User: The target is an integron gene cassette protein from Burkholderiaceae.

Target sequence: MGREMTHGIESGEYWDAIEGEAVLAVEQGMDASACPYVAGSDEANYWLFTFENFRARPYVEGGGRAARAGQPITACPSGLESSLREAWEQGWRVTNDGEFRRLKDLEIEFRVTGAIRK

Starting nanobody sequence: QVQLVESGGGLVQPGGSLRLSCAASGFGFHMHNMNWVRQPPGKGLEWVSGINAFGDITTYADSVEGRFTIIRDNDKKMVYLQMTSLKTEDTAVYYCAKDQGGWVLPNRDGDGLDSEGQGTQVTVSS

In silico complex, binder last:
């Protein structure tokens, strides 16, 4: 299903609403086909970008935990979609290599519908 | 084409406040992490702060943490840097920068950042 965006400068909450829809779809275990916007539209692109990012966040955190536990990068769970494996490996590398020494600061829970969760 | 236009700089006394603005166009702003970097007189670029595409994860250089706040408005394609408790060492030209399409985490160390604007001068002097 596709929707047309209302273009212009007047919708200060427009993109936040699209983000919330995508995050909810992740929480409900839907797949990317749940995107309600016209394929190729800016709205569809943002919805999908949000969906994939939020779906990946637990894997980034999992890779970080594995690195802190001294596990090698090859501890990445088998059978993951390539994007989720990449997310896990990102979390592992930033933690293991020390490039983001404050990865612990990301224990702040991800925002859901505009609220930070713990 | 990508455009990043910084504004809001000026001359302030130590302890003062400024809010910098960055107007972005020519790219999918809401799908990029955004950053502030600065160049003190006679020195290289120094990363200051970053914010992820969704605005819910922010990072700060140790030297500014607790004094500066990065904010974004995806609808208006704006990034802001609210600066308080300014010090003479904050004197610099400030640039906003987009990342190369960061995945989940904002860039923290200035690696892979693109700055397109002329910057805005902040001078902190008694």
């Amino acid at each position: 299903m596709g929707r047309e965006m209302t273009h212009g400068i007047e919708s200060g909450e427009y993109w936040d609403a699209i983000e919330g829809e995508a995050v909810l779809a992740v929480e409900q275990g839907m797949d990317a086909s749940a995107c309600p916007y016209v394929a190729g539209s800016d709205e569809a692109n943002y919805w999908l970008f949000t969906f994939e990012n939020f779906r990946a966040r637990p894997y980034v955190e999992g890779g970080g935990r594995a690195a802190r536990a001294g596990q090698p990068i090859t501890a990445c769970p088998s059978g993951l979609e390539s994007s989720l494996r990449e997310a896990w490996e990102q979390g592992w590398r930033v933690t293991n290599d020390g490039e983001f020494r404050r990865l612990k600061d990301l224990e702040i829970e991800f925002r859901v519908t505009g609220a930070i969760r713990k | 084409q990508v455009q990043l236009v910084e504004s809001g700089g000026g001359l302030v006394q130590p302890g003062g406040s400024l809010r910098l603005s960055c107007a972005a166009s020519g790219f999918g702003f809401h799908m990029h992490n955004m950053n502030w970097v600065r160049q003190p007189p006679g020195k290289g670029l120094e990363w200051v702060s970053g914010i992820n595409a969704f605005g819910d994860i922010t990072t700060y250089a140790d030297s500014v943490e607790g004094r500066f706040t990065i904010i974004r408005d995806n609808d208006k394609k704006m990034v802001y840097l609210q600066m308080t408790s300014l010090k003479t060492e904050d004197t610099a030209v400030y640039y906003c920068a987009k990342d190369q399409g960061g995945w989940v985490l904002p860039n923290r160390d200035g690696d892979g950042l693109d700055s397109e604007g002329q910057g805005t001068q902040v001078t902190v002097s008694s």

All structures and binding effects here come from computation rather than measurement.

With each chain numbered sequentially, is predicted binding worse or better with the nanobody substitution Phe54Met?

Reply: Worse. The binder's Phe54 nestles against target Glu19, Tyr46, Phe49, Thr50, Asn53 and the target's own Phe54. The methionine design has no reliable pose, but a flexible chain probably fills this aromatic patch less well than a flat ring.

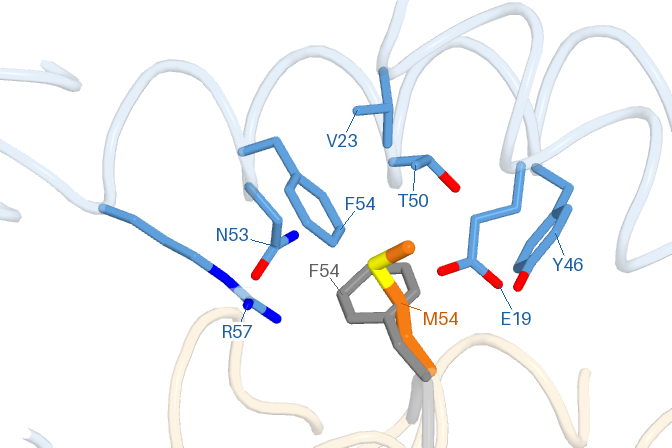
Phe54Met on the parent's pose near target Tyr46 and Phe54, with the old side chain gray, the new one orange and target residues blue. Each close-up shows one of several predicted models, with close polar atoms joined by dashes; the text counts only contacts that most of the models share.

User: Is the design with Phe54Asn and Asp56Asn a poorer binder than the parent sequence?

Reply: Yes, it is predicted to be poorer. It gives up both the ring and the charge behind Asp56's salt bridge to target Arg57, and cannot be placed with confidence. Either loss could be responsible.

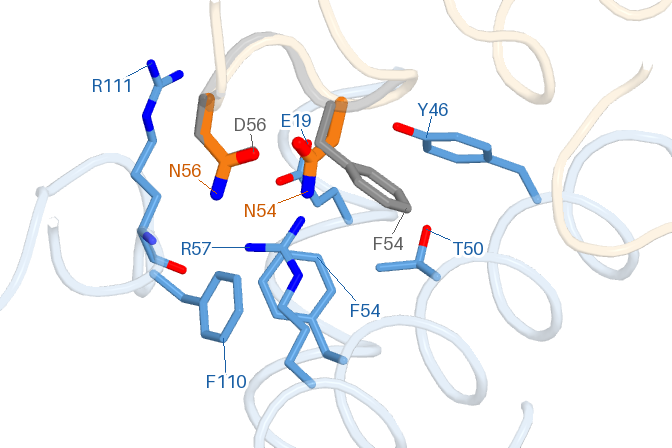
Phe54Asn and Asp56Asn on the parent's pose, near target Tyr46, Phe54 and Arg57.

User: How does Trp103Gly alter the interaction with the target?

Reply: The predicted interaction is greatly enhanced, and this design becomes the parent sequence. Tryptophan lies against target Glu52, Asn53, Ala56 and Ala87, whereas glycine only grazes Asn53. However, the binder resettles, bringing its Thr59, Val104 and Leu105 against target Leu103, Asn53 and Val60, respectively. The bulky indole may have been obstructing a better fit.

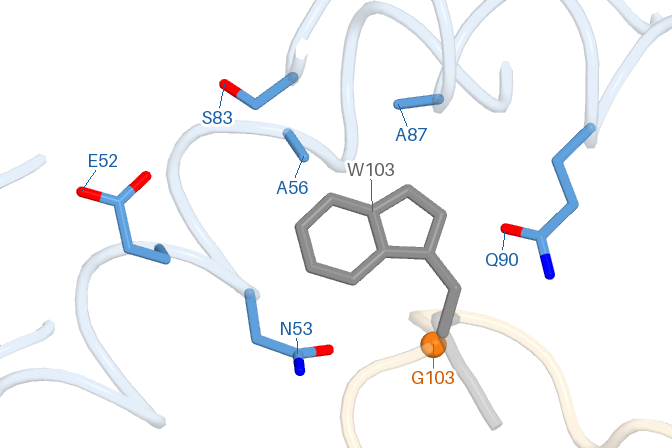
Trp103Gly beside target Glu52, Asn53, Ala56 and Ala87.

User: Does the design with Phe54Ala and Val104Trp outperform this parent sequence?

Reply: No, it is predicted to underperform badly, and its pose is uncertain. Alanine removes the ring at 54, while tryptophan may crowd the space where valine meets target Asn53, Ala56, Arg57 and Val60. Their effects cannot be separated.

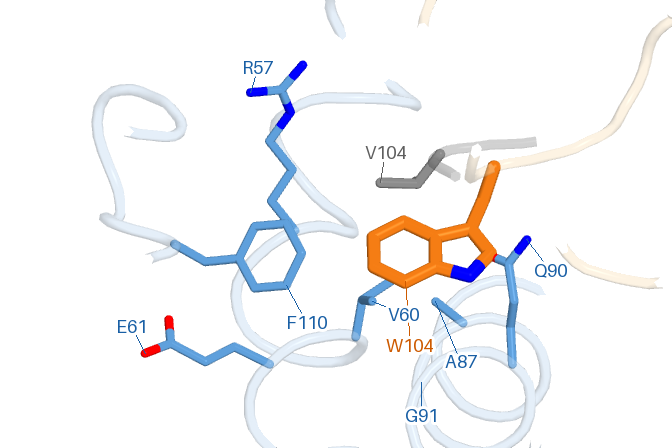
Val104Trp on the parent's pose, near target Arg57, Val60 and Gln90.

User: Is binding increased, decreased or unchanged by His30Tyr?

Reply: Decreased, in the predictions. Either ring rests on target Trp15 and Tyr46. As the binder moves, its Arg108 reaches target Val94 and its Thr59 leaves target Leu103, an exchange that does not clearly explain the decline.

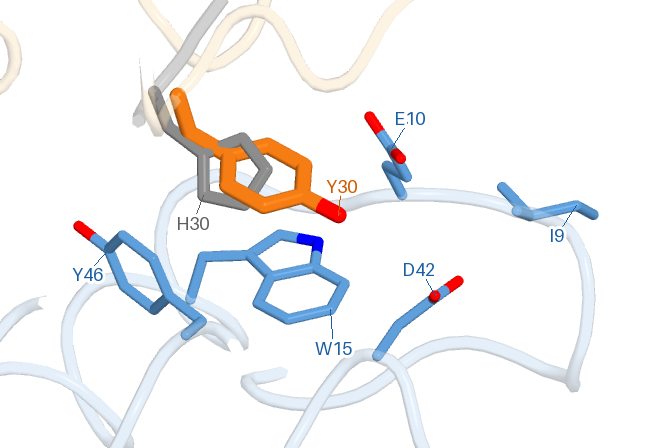
His30Tyr beside target Trp15 and Tyr46.

User: Is binding worse or better with Phe54Ile?

Reply: Much worse, as computed, with no dependable pose. Isoleucine is hydrophobic too, so the patch around target Tyr46 and Phe49 seems to need phenylalanine's size or flat shape as well.

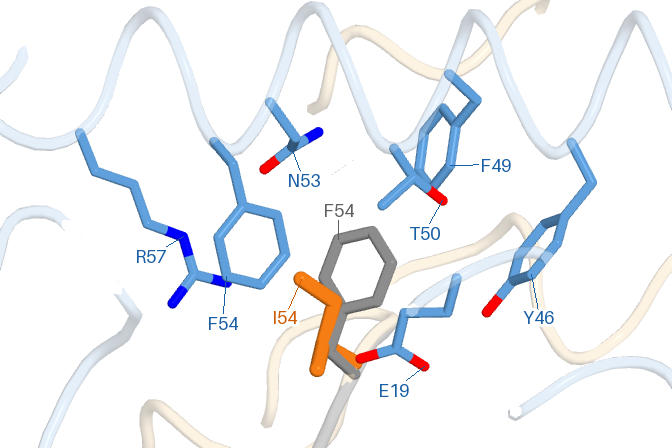
Phe54Ile on the parent's pose, among target Tyr46, Phe49 and Phe54.

User: Is the Asp56Glu design a poorer binder than the parent sequence?

Reply: Yes, it is expected to be far poorer. The salt bridge to target Arg57 survives, but the binder shifts and its Thr59 loses target Leu103. Accommodating the extra methylene may cost a good fit elsewhere.

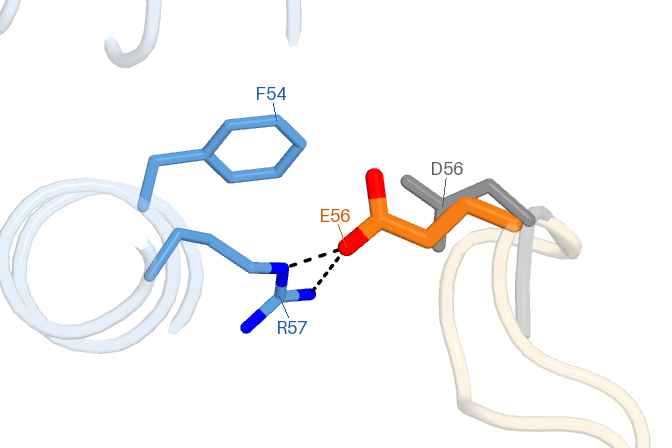
Asp56Glu near target Phe54 and Arg57, with the parent laid onto the new pose.

User: State how Gly28Phe alters the interaction.

Reply: The modelled interaction is enhanced, and the substitution is carried forward. Glycine has no lasting contact, while phenylalanine reaches target Trp15 and Tyr46, plausibly burying more aromatic surface. In the adjusted pose, binder Asp62 and Glu65 form salt bridges with target Arg111, and binder Thr59 trades target Leu103 for Phe110.

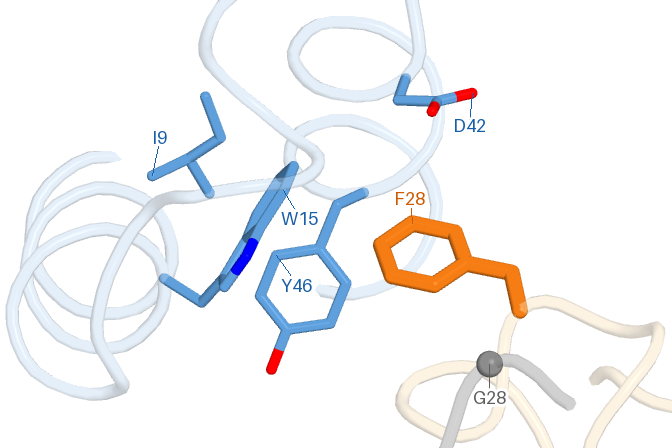
Gly28Phe beside target Trp15 and Tyr46.

User: Does the design with Asp56Gln and Ser115Tyr outperform the parent sequence?

Reply: No, its predicted binding falls far short, and no trustworthy pose emerges. Neutral glutamine cannot form the salt bridge to target Arg57, a plausible cause. Binder Ser115 has no steady contact, but harm from the tyrosine cannot be excluded.

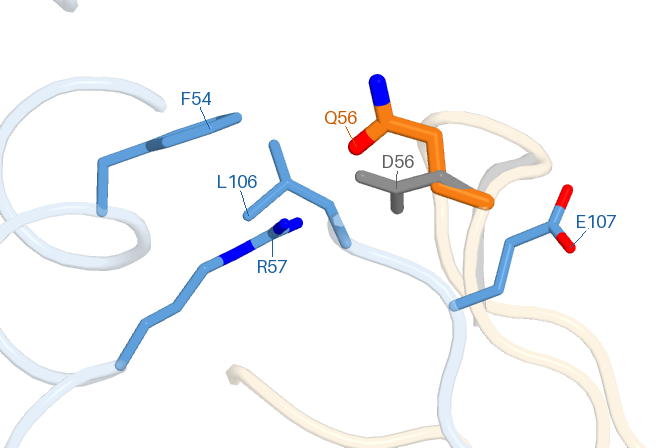
Asp56Gln on the parent's pose, near target Phe54 and Arg57.

User: Classify the effect of Met31Tyr with Asp114Glu on binding.

Reply: Predicted binding is sharply decreased. Methionine fits against target Asn45, Tyr46 and Phe49, while tyrosine keeps only Phe49, and the displaced binder loses target Phe110 and Arg111. Neither acid at 114 engages the target, so the rigid ring is the likelier cause, though it is not tested alone.

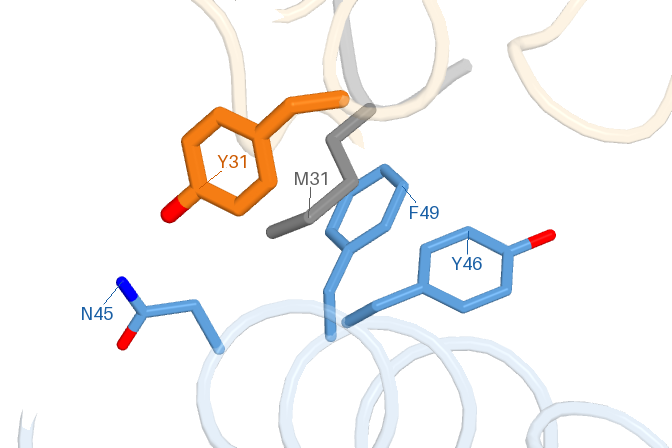
Met31Tyr beside target Asn45, Tyr46 and Phe49.

User: Is binding worse or better with Ile57Val?

Reply: Much worse, by prediction. Isoleucine only brushes target Arg57 and valine makes no stable contact, so the cost may come from the accompanying movement. Binder Phe54 loses target Tyr46, and binder Asp75 approaches the like-charged target Asp16. Binder Val104 gains a backbone hydrogen bond to target Asn53 and contact with Arg57, apparently without compensating.

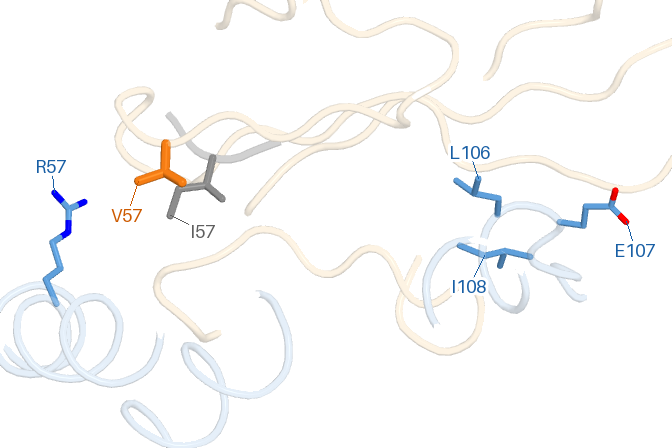
Ile57Val near target Arg57 and Leu106.

User: Is the design with His30Arg and Asn107Thr a poorer binder than the parent sequence?

Reply: No, it is predicted to bind better, and both substitutions are kept. Arginine retains histidine's packing against target Trp15 and Tyr46, adding salt bridges to Asp16 and Glu19 and a hydrogen bond to the Gly12 backbone. Threonine skims target Gln90 and Val94, where asparagine has no steady contact. Binder Phe54, Thr59 and Asp62 lose target Tyr46, Phe110 and Arg111, respectively. Arginine's chemistry suits this acidic spot, but the gain belongs to the pair.

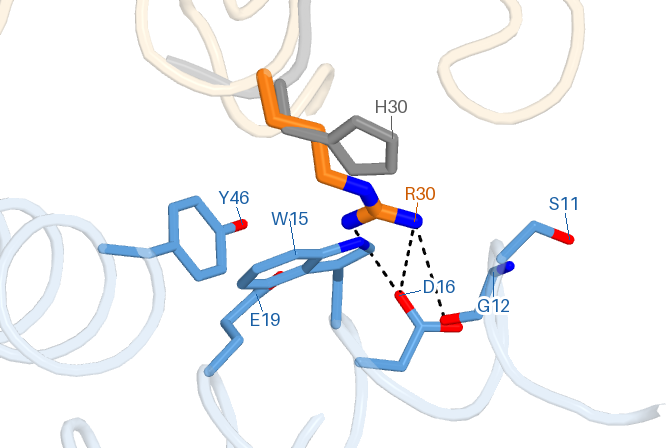
His30Arg among target Gly12, Trp15, Asp16, Glu19 and Tyr46.

User: How does Ile57Leu alter the interaction?

Reply: The computed interaction is diminished. In this parent sequence isoleucine sits against target Leu103, whereas leucine meets Arg57 and Leu106 in an altered pose. The two are equal in size, so branching probably matters.

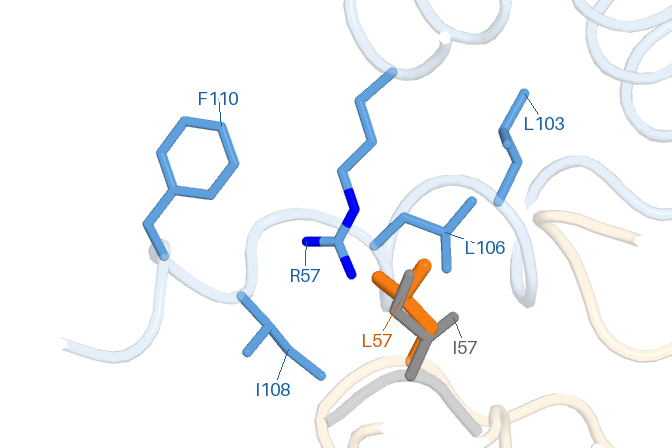
Ile57Leu near target Arg57, Leu103 and Leu106.

User: Does the design with Arg30Lys and Gly103Tyr outperform the parent sequence?

Reply: No, it is predicted to underperform by a wide margin. Lysine keeps target Trp15, Tyr46 and Asp16 but loses the Glu19 salt bridge and Gly12 hydrogen bond. Tyrosine replaces glycine's light touch on target Asn53 with packing against Gln90, and the pose changes. Both the lost polar bonds and the renewed bulk at 103 could contribute.

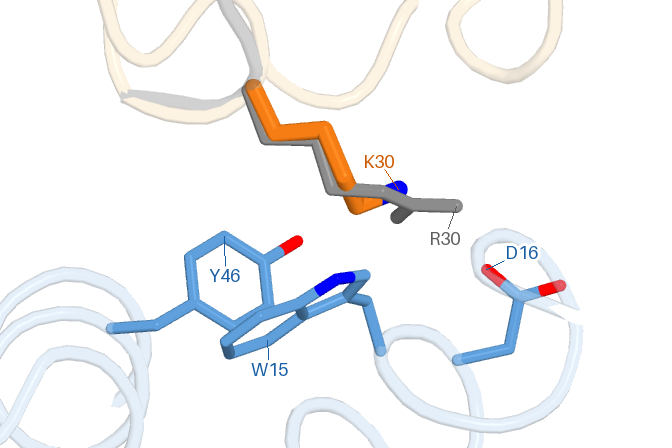
Arg30Lys near target Trp15, Asp16 and Tyr46, with the parent laid onto the new pose.

User: Is binding increased, decreased or unchanged by Gly110Leu?

Reply: Essentially unchanged in the predictions, so the parent sequence stays. The pose moves, but neither residue holds a contact with the target.

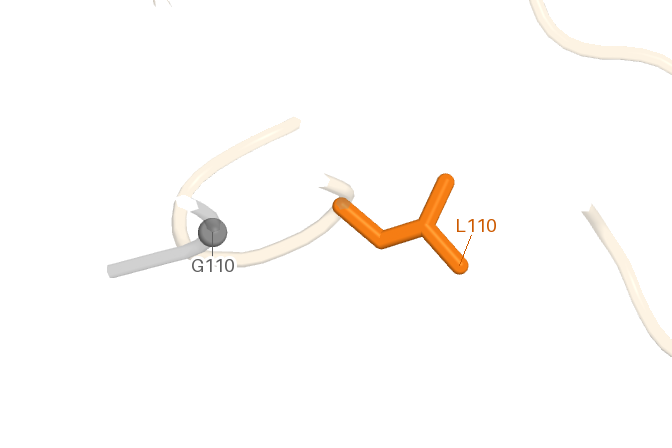
Gly110Leu, with no target residue near enough to draw.

User: Is binding worse or better with Arg108Lys?

Reply: Neither; predicted binding is about the same, and arginine is retained. Despite a change in pose, both side chains are positive and neither consistently touches the target.

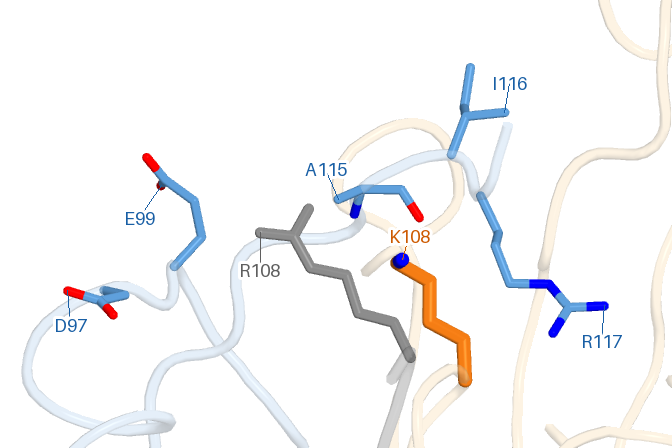
Arg108Lys with target Asp97 and Glu99.

User: Which design ranks highest overall?

Reply: The one carrying Gly28Phe, His30Arg, Trp103Gly and Asn107Thr. It is predicted to bind far better than the starting nanobody, with a confidently modelled interface.

Its sequence: QVQLVESGGGLVQPGGSLRLSCAASGFFFRMHNMNWVRQPPGKGLEWVSGINAFGDITTYADSVEGRFTIIRDNDKKMVYLQMTSLKTEDTAVYYCAKDQGGGVLPTRDGDGLDSEGQGTQVTVSS

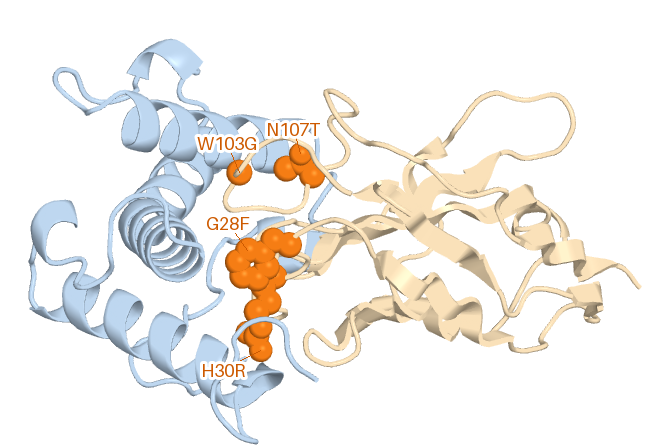
The final complex, with the target pale blue, the binder pale orange and the side chains that differ from the start as orange spheres.

User: What does this target want from a binder?

Reply: The predictions favor covering the aromatic surface of its helices with well-shaped hydrophobic side chains: binder Phe28 on target Trp15 and Tyr46, flexible Met31 on target Asn45, Tyr46 and Phe49, and Phe54 in the patch around target Phe49 and Phe54. They also favor matching charges with suitable reach, namely arginine at 30 for target Asp16 and Glu19, and the short aspartate at 56 for target Arg57.

Further along, binder Ile57 meets target Leu103. Glycine at 103 appears to let binder Val104 and Leu105 settle around target Val60, with Leu105 also reaching Gln90, Val94 and Phe100.

The predictions disfavor bulk at binder position 103, non-aromatic replacements at 54, tyrosine at 30, and even conservative swaps at 56 and 57. Designs with large rings at 31 or 104 also fare poorly, though each carries a second substitution. The substitutions tried at 108 and 110 make little difference.